A tyrosine that directly follows a pair of prolines gives this site its character: a ring beside two rigid, greasy residues, within reach of strands and polar loops. It belongs to an acyltransferase from unclassified Moorena, and the sequence shown may be only one domain of that protein. The binder is a nanobody, a single antibody domain that reaches its target mainly through three loops, CDR1, CDR2 and CDR3. Both structures and outcomes here are computed: they are plausible estimates from a structure prediction model, and nothing has been measured.

Target sequence: MRCTRCHIQTHPGSSITIGNGTRIHTRSEVKGDVAIGNSVCCAANVFISSGRHMYDYVPELTINEQDQKYLEDHGKNYSNPIVISDNCWLGINVVVTEGITIGSGCVIGANTVATKNIPPYSVAGGVPAKVLKKRLP

Starting nanobody: EVQLVESGGGLVQTGGSLRLSCTASGSISGFNWLGWYRQVPGTQYELVAGIFSNGDIDYEDSVKGRFTISRDNAKNTLYLQMNSLKPEDTGMYYCAGDLKSTLSRSWGQGTQVTVSS

Predicted starting complex, target first:
């Protein structure tokens, strides 16, 4: 794993694993519960976070109050694990949100926001991400 | 690792049905994603259907409504029920999966499906 001027941050009870030959370029962030496979290329300014603020937990409370209430009730902050499988290329400024799996061999275009699972060997792009075409496995 | 072995292929008439099975040597819950690919020799592989560990399913447009992917964790088996088969469904069908442990791809050896007109 190679991370140049990037930020890798776990929380209590969470883990981050990053496989061999994976490179994570400048200004990128990996936060929470995240598994990244081998030979993944994350370009600059990629954001991968398994957490989010609670907005729907106790709707009559403020966002920060909901986060605190969730922490009190569960003993940990909200996290829904992310998986990025082997041999993916994440373009510059890609965002990966909580709870999704990006299958092996995916190419994710620049400025993409991935909010749902992406099948292996897909070329995906957009906000929210959509599969644009398939690659050979 | 985990080996994947396909079965259930064969020769069938247009409009017929087949059910393919893919049995894992280990736990099928050890995969983040499992799916079926097909190939006519000399052509590129085509993803037919896939299922993520959370149950999300994706189908190739040409098989939607005709094919159903499912899994049985107790039997460590992935299924593809193929109904209303057409000659263009002819090909070698492969089971593939992305392992949780290594995050790498495992492939089966394939099973032949031939749909006669």
């Amino acid at each position: 794993m190679r991370c140049t001027r990037c930020h890798i941050q776990t929380h209590p009870g969470s883990s981050i694993t990053i496989g061999n030959g994976t490179r994570i370029h400048t200004r990128s962030e990996v936060k929470g519960d995240v598994a990244i496979g081998n030979s993944v290329c994350c370009a600059a300014n990629v954001f991968i976070s398994s957490g989010r603020h609670m907005y729907d937990y106790v709707p009559e409370l403020t966002i920060n109050e909901q986060d605190q209430k969730y922490l009190e009730d569960h003993g940990k902050n909200y996290s829904n694990p992310i998986v990025i499988s082997d041999n993916c290329w994440l373009g510059i400024n890609v965002v990966v949100t909580e709870g999704i799996t990006i299958g092996s061999g995916c190419v994710i275009g620049a400025n993409t926001v991935a909010t749902k699972n992406i099948p292996p060997y897909s070329v995906a792009g957009g906000v929210p991400a959509k599969v644009l075409k398939k690659r050979l496995p | 690792e985990v080996q994947l072995v396909e079965s259930g292929g064969g020769l069938v008439q247009t409009g017929g049905s087949l059910r393919l099975s893919c049995t894992a040597s280990g736990s099928i819950s050890g995969f983040n994603w499992l799916g079926w690919y097909r190939q006519v020799p000399g052509t590129q592989y085509e993803l037919v259907a896939g299922i993520f560990s959370n149950g999300d399913i994706d189908y190739e447009d040409s098989v939607k409504g005709r094919f159903t992917i499912s899994r049985d964790n107790a039997k460590n088996t992935l299924y593809l029920q193929m109904n209303s088969l057409k000659p263009e469904d002819t090909g070698m069908y492969y089971c593939a999966g992305d392992l949780k442990s290594t995050l790498s791809r495992s492939w089966g050896q394939g099973t032949q499906v031939t749909v006669s007109s």

Residues are numbered sequentially along each chain, not by an antibody scheme. In the starting model, Phe52 of CDR2 lies against target Thr101, Asn117, Ile118 and Pro119, while Trp33 of CDR1 covers target Pro120. CDR3 runs past target Asp86 and Ser104, and framework residues meet the target's C-terminal Leu136 and Pro137. Each mutant below is compared with the baseline, which is the best design reached up to that point.

The first mutant carries two CDR2 substitutions, Asn54→His and Asp56→Asn. Scoring the pair suggests poorer binding to the target, by a plain margin, and the baseline stays as it is. In the baseline, both side chains hydrogen-bond to target Asn117. The model finds no reliable placement for the mutant, so the fate of these bonds is unknown. A likely reason is that the new side chains, differing in shape and charge, do not reproduce this polar pairing; the two effects cannot be separated.

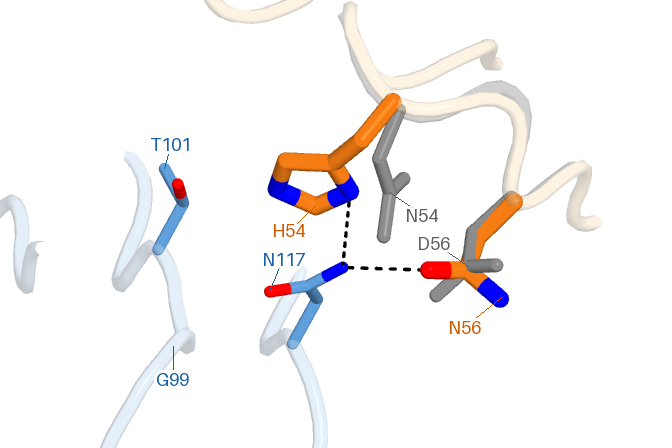
Close-up of Asn54→His and Asp56→Asn with target Gly99, Thr101 and Asn117; the old side chains are gray, the new ones orange and the target's residues blue. Each close-up shows one of several predicted models, with close polar atoms joined by dashes; the discussion ignores those that don't recur across predictions.

The next substitution is Asp58→Asn, at the end of CDR2. Introduced into the binder, it gives a predicted affinity that is plainly improved, and Asn58 is carried forward in the new baseline. Asp58 touches target Pro119 and forms a salt bridge with target Lys134. Asn58 keeps the proline contact but, being uncharged, gives up the salt bridge, and Leu103 in CDR3 also loses its contact with target Ile36. The contacts therefore do not explain the gain.

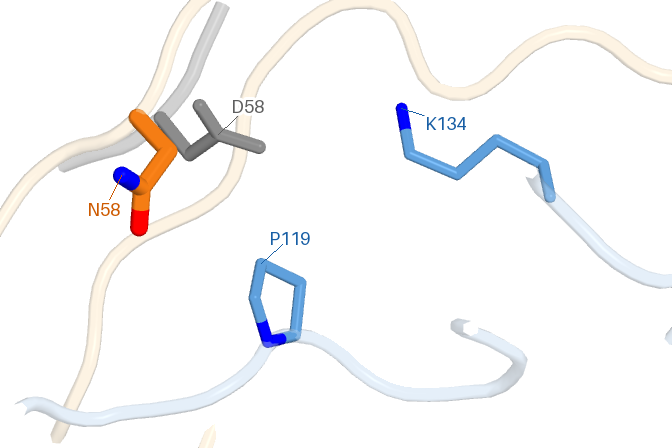
Close-up of Asp58→Asn with target Pro119 and Lys134.

Phe52→Thr changes the central aromatic residue of CDR2. Our model suggests that this substitution strongly hinders recognition of the target, so the baseline is kept. Phe52 fills a surface made by target Thr101, Asn117, Ile118 and Pro119; no dependable pose is available for Thr52. The probable cause is lost hydrophobic area, since threonine is much smaller and partly polar.

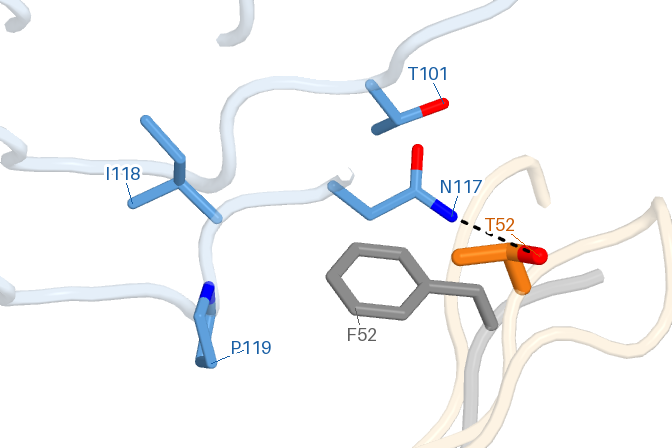
Close-up of Phe52→Thr with target Thr101, Asn117, Ile118 and Pro119.

Another mutant joins Phe52→Val in CDR2 to Leu103→Ile in CDR3. Under this pair, the predicted affinity of the binder moves sharply downward, and neither substitution is retained. Phe52 contacts the same four target residues as before, and Leu103 rests on target Gly37. The mutant's own contacts cannot be read with confidence. Valine probably covers too little of the surface that the phenylalanine ring fills, but the share due to Ile103 is unresolved.

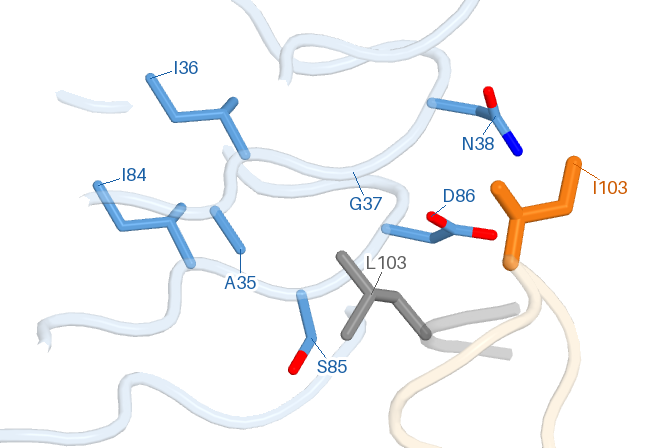
Close-up of Leu103→Ile, the variant laid onto the earlier design's pose, with target Ala35, Ile36, Gly37, Asn38, Ile84, Ser85 and Asp86.

Leu103→Ile appears again, this time with Asn58→Gly in CDR2. In comparison to the baseline, the double mutant shows a large predicted loss of affinity for the target, and the baseline is unchanged. Asn58 sits against target Pro119 and Leu103 against target Gly37, but the mutant yields no trustworthy interface. Glycine has no side chain with which to cover the proline, which may contribute; the effect of Ile103 remains entangled with it.

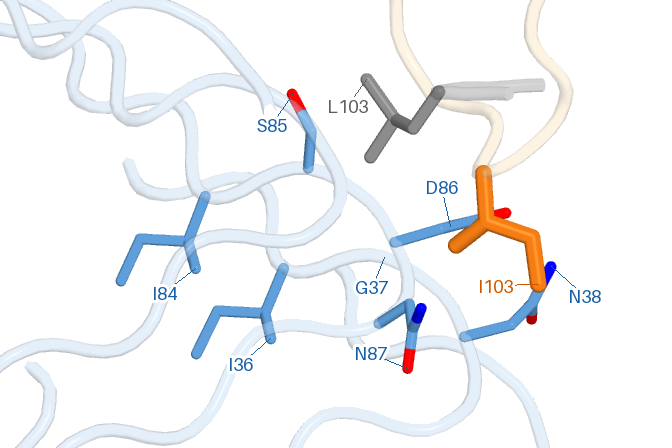
Close-up of Leu103→Ile, the variant laid onto the earlier design's pose, with target Ile36, Gly37, Asn38, Ile84, Ser85, Asp86 and Asn87.

Asn32→Leu in CDR1 is paired with Ser104→Tyr in CDR3. Scoring this mutant suggests much poorer binding to the target, and both original residues stay. Asn32 only grazes target Val83 and Thr101, and Ser104 has an equally light contact with target Asp86. How the new residues sit is uncertain. Both substitutions replace small polar side chains with larger ones, and crowding is a possible reason, though the pair does not show which residue matters more.

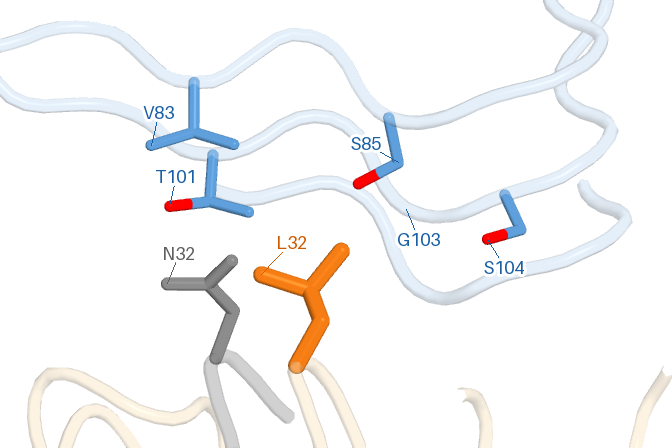
Close-up of Asn32→Leu with target Val83, Ser85, Thr101, Gly103 and Ser104.

The following mutant combines Asn32→Lys in CDR1 with Arg105→Tyr in CDR3. Introduced into the binder, the pair gives a predicted affinity that is severely compromised, so the baseline stands. Asn32 lies lightly beside target Val83 and Thr101, while Arg105 lies along target Tyr121. The model does not settle on a pose for the mutant. A lysine charge is probably a poor neighbor for Val83, but whether Tyr105 helps or harms cannot be told from this pair.

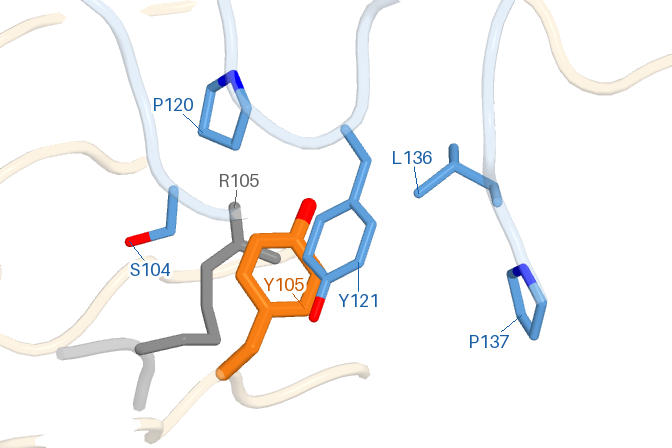
Close-up of Arg105→Tyr with target Ser104, Pro120, Tyr121, Leu136 and Pro137.

Trp33→Phe exchanges one aromatic residue of CDR1 for a smaller one. Our model suggests that this substitution leaves recognition of the target about the same, and Trp33 remains in the baseline. Trp33 covers target Pro120; Phe33 reaches both Pro119 and Pro120. Elsewhere, binder Glu60 gains a salt bridge with target Lys134, while Tyr37 loses its contact with target Pro137. The likely reason for the small effect is that phenylalanine still offers an aromatic face to the prolines.

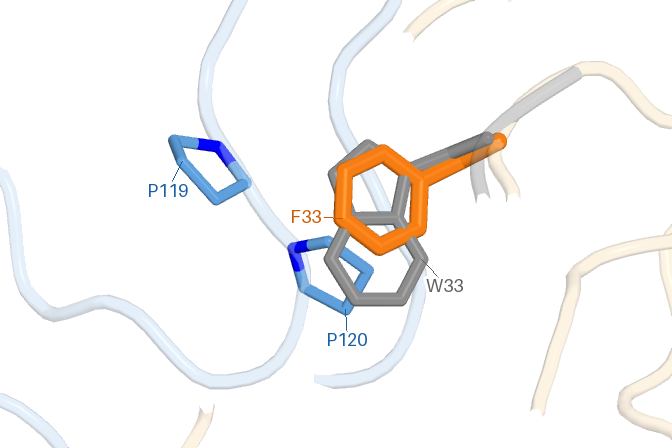
Close-up of Trp33→Phe with target Pro119 and Pro120.

Asn32→Tyr and Phe52→Trp place larger aromatic residues in CDR1 and CDR2. Under this pair, the predicted affinity moves far downward, and the baseline is kept. Asn32 has its slight contact with target Val83 and Thr101, and Phe52 covers Thr101, Asn117, Ile118 and Pro119. The new arrangement is not reliably modeled. Excess bulk is a plausible reason, but the mutant cannot show whether Trp52 alone would be tolerated.

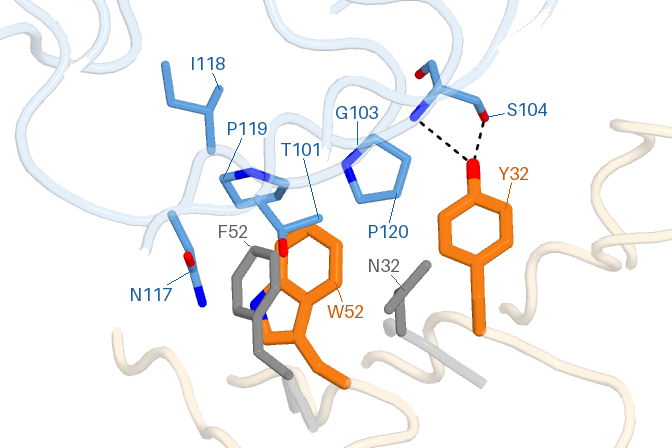
Close-up of Phe52→Trp and Asn32→Tyr with target Thr101, Gly103, Ser104, Asn117, Ile118, Pro119 and Pro120.

Trp33→Leu tests an aliphatic side chain at the same CDR1 position that accommodates phenylalanine. In comparison to the baseline, the binder carrying it shows a large predicted loss of affinity for the target, and Trp33 stays. The baseline tryptophan lies on target Pro120, whereas Leu33 has no dependable placement. Leucine is hydrophobic but lacks an aromatic ring, which suggests that the ring, rather than greasiness alone, matters against this proline.

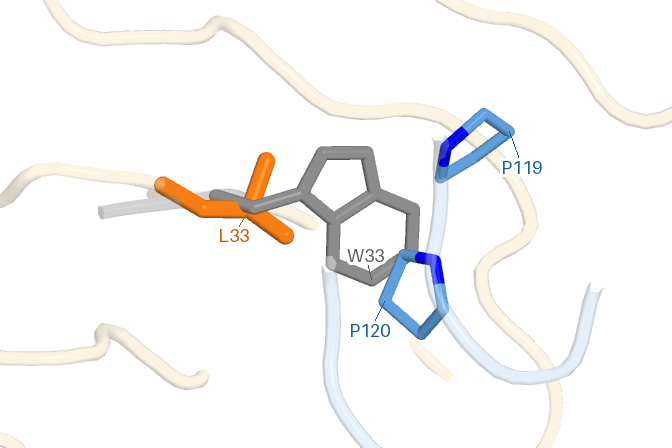
Close-up of Trp33→Leu with target Pro119 and Pro120.

Asn32→Asp is a single substitution in CDR1 that keeps the size of the side chain nearly constant. Scoring it suggests far poorer binding to the target, and Asn32 is retained. The asparagine makes only light contact with target Val83 and Thr101, and the aspartate's contacts are not resolved. With shape almost unchanged, the added negative charge is the likely problem, as it has no evident partner there.

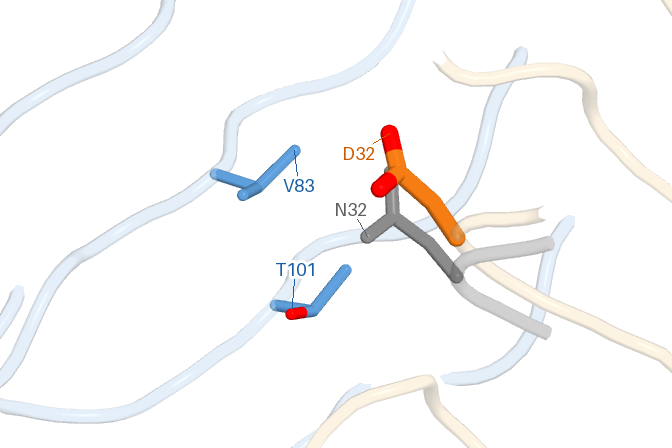
Close-up of Asn32→Asp with target Val83 and Thr101.

Trp33→Phe returns, now with Ser101→Gly in CDR3. Introduced into the binder, the pair gives a predicted affinity that is greatly improved, and both substitutions enter the new baseline. Phe33 maintains the contact with target Pro120. Ser101 has no steady contact, whereas the backbone of Gly101 hydrogen-bonds to target Asp86. The pose shifts: Asn32 now rests on target Ser85, while Gln44 leaves Leu136, Asn54 loses its hydrogen bond to Asn117, and Asp98 loses one to the backbone of Ser104. Because Phe33 alone changes little, the gain points to Gly101, at least alongside Phe33. Glycine's small size and flexibility may permit the new backbone contact.

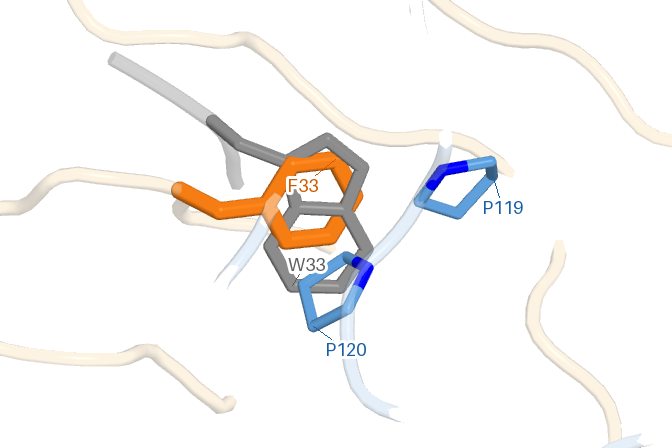
Close-up of Trp33→Phe with target Pro119 and Pro120.

Thr102→Trp puts a large aromatic residue next to Gly101 in CDR3. Our model suggests that this substitution plainly hinders recognition of the target, and Thr102 stays. Both the threonine and the tryptophan have only a marginal contact with target Asp86, and binder Asp98 even gains a hydrogen bond to target Ser104. The contacts do not account for the loss; they show only that the added bulk finds no firm new partner.

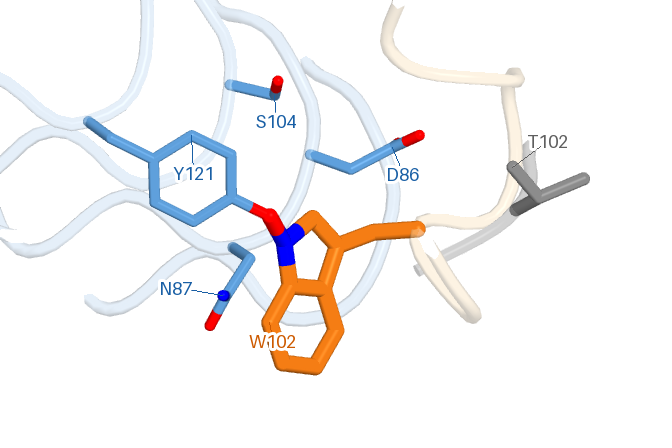
Close-up of Thr102→Trp with target Asp86, Asn87, Ser104 and Tyr121.

Phe52→Leu replaces the CDR2 ring with a branched aliphatic chain. Under this substitution, the predicted affinity of the binder moves steeply downward, and Phe52 is kept. The phenylalanine still spans target Thr101, Asn117, Ile118 and Pro119, while the pose of Leu52 is unreliable. Since leucine is also hydrophobic, the likely shortfall is the flat, wide face of the aromatic ring.

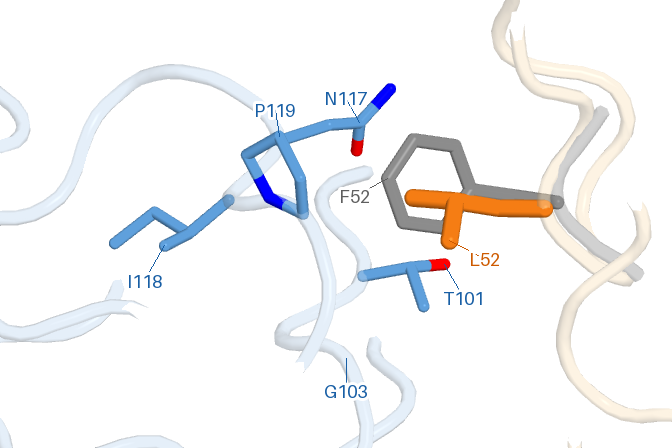
Close-up of Phe52→Leu, the variant laid onto the earlier design's pose, with target Thr101, Gly103, Asn117, Ile118 and Pro119.

Phe33→Gly in CDR1 and Gly101→Lys in CDR3 alter both recently adopted positions. In comparison to the baseline, this mutant shows a large predicted loss of affinity for the target, and Phe33 and Gly101 remain. Phe33 lies on target Pro120, and the backbone of Gly101 hydrogen-bonds to target Asp86; neither contact can be traced reliably in the mutant. Removing the ring probably exposes the proline, but the contribution of Lys101 is not isolated.

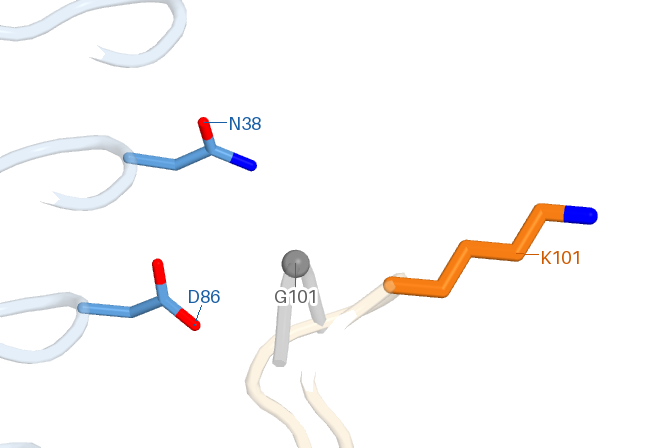
Close-up of Gly101→Lys, the variant laid onto the earlier design's pose, with target Asn38 and Asp86.

Phe52→Met in CDR2 is combined with Leu103→Asn in CDR3. Scoring the pair suggests much poorer binding to the target, so the baseline persists. Phe52 holds its usual four target residues, and Leu103 lightly meets target Ser39, Asp86, Asn87 and Tyr121. No firm contacts can be assigned to the mutant. Methionine is hydrophobic but has no ring, a probable weakness at position 52; polar Asn103 may add to the loss.

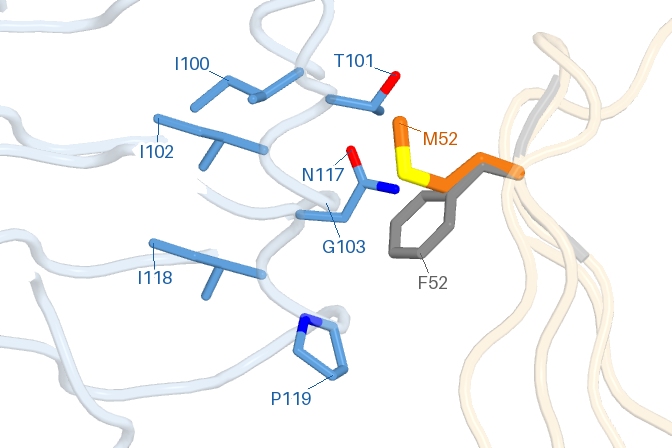
Close-up of Phe52→Met, the variant laid onto the earlier design's pose, with target Ile100, Thr101, Ile102, Gly103, Asn117, Ile118 and Pro119.

Asn32→Arg in CDR1 joins Asp56→Tyr in CDR2. Introduced into the binder, the pair gives a predicted affinity that is heavily compromised, and neither substitution is adopted. Asn32 rests on target Ser85, and Asp56 hydrogen-bonds to target Asn117. The mutant has no well-defined pose. Both new side chains are much larger than the old ones and may not fit, though their separate costs are unknown.

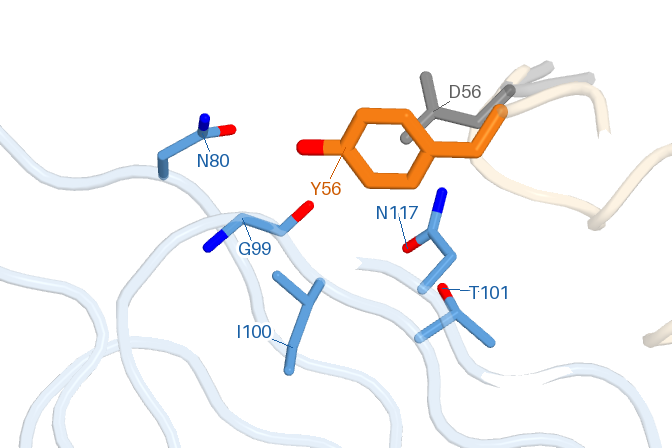
Close-up of Asp56→Tyr, the variant laid onto the earlier design's pose, with target Asn80, Gly99, Ile100, Thr101 and Asn117.

Asn58→Asp in CDR2 restores the starting residue, while Arg105→Met changes CDR3. Our model suggests that the pair strongly enhances recognition of the target, and both substitutions are carried forward. Residue 58 touches target Pro119 only lightly before and after. Arg105 lies on target Tyr121 and its side chain hydrogen-bonds to the backbone of Pro137; Met105 gives up that bond and covers both Pro120 and Tyr121. Asn32 exchanges its packing on Ser85 for a hydrogen bond, Phe33 also reaches Pro119, and Tyr37 meets Leu136. An uncharged, flexible methionine plausibly suits the proline and tyrosine surface, but the pair does not isolate its effect from that of Asp58.

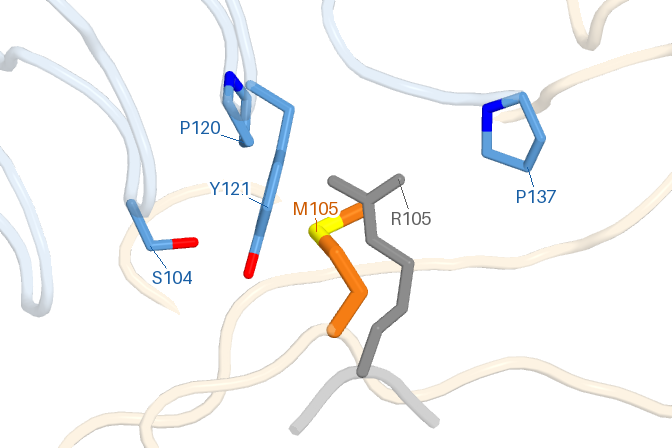
Close-up of Arg105→Met with target Ser104, Pro120, Tyr121 and Pro137.

This last mutant is the overall best, and its predicted affinity is far better than that of the starting nanobody. It differs from the start by Trp33→Phe, Ser101→Gly and Arg105→Met, with position 58 again aspartate.

Final nanobody: EVQLVESGGGLVQTGGSLRLSCTASGSISGFNFLGWYRQVPGTQYELVAGIFSNGDIDYEDSVKGRFTISRDNAKNTLYLQMNSLKPEDTGMYYCAGDLKGTLSMSWGQGTQVTVSS

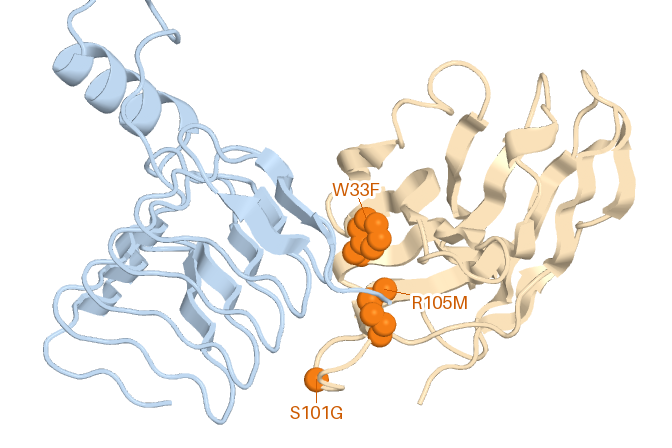
The whole final complex, with the target in pale blue, the binder in pale orange and the side chains that differ from the start as orange spheres.

The predictions favor a binder that sets aromatic and hydrophobic side chains against the target's prolines and Tyr121, and small polar ones near its loops. Position 52 favors phenylalanine over Thr101, Asn117, Ile118 and Pro119: threonine and leucine each fail alone, while valine, methionine and tryptophan fail only in company. Position 33 favors an aromatic ring on Pro119 and Pro120; phenylalanine matches tryptophan, and leucine does not. Position 32 favors asparagine, which reaches Ser85 in the final model. Aspartate is clearly disfavored there, and the larger or positively charged residues fare badly in pairs.

In CDR3, glycine at 101 is favored beside Phe33, with its backbone meeting Asp86, and tryptophan at 102 is best avoided. Methionine at 105 is promising over Pro120 and Tyr121, though it is tested only together with Asp58. Keeping Leu103, Asn54 and Asp56 is the cautious choice, since every change at these positions comes in a losing pair. Position 58 stays open: asparagine improves on aspartate in the starting context, yet aspartate returns in the best design, so the salt bridge with Lys134 should not be assumed to help.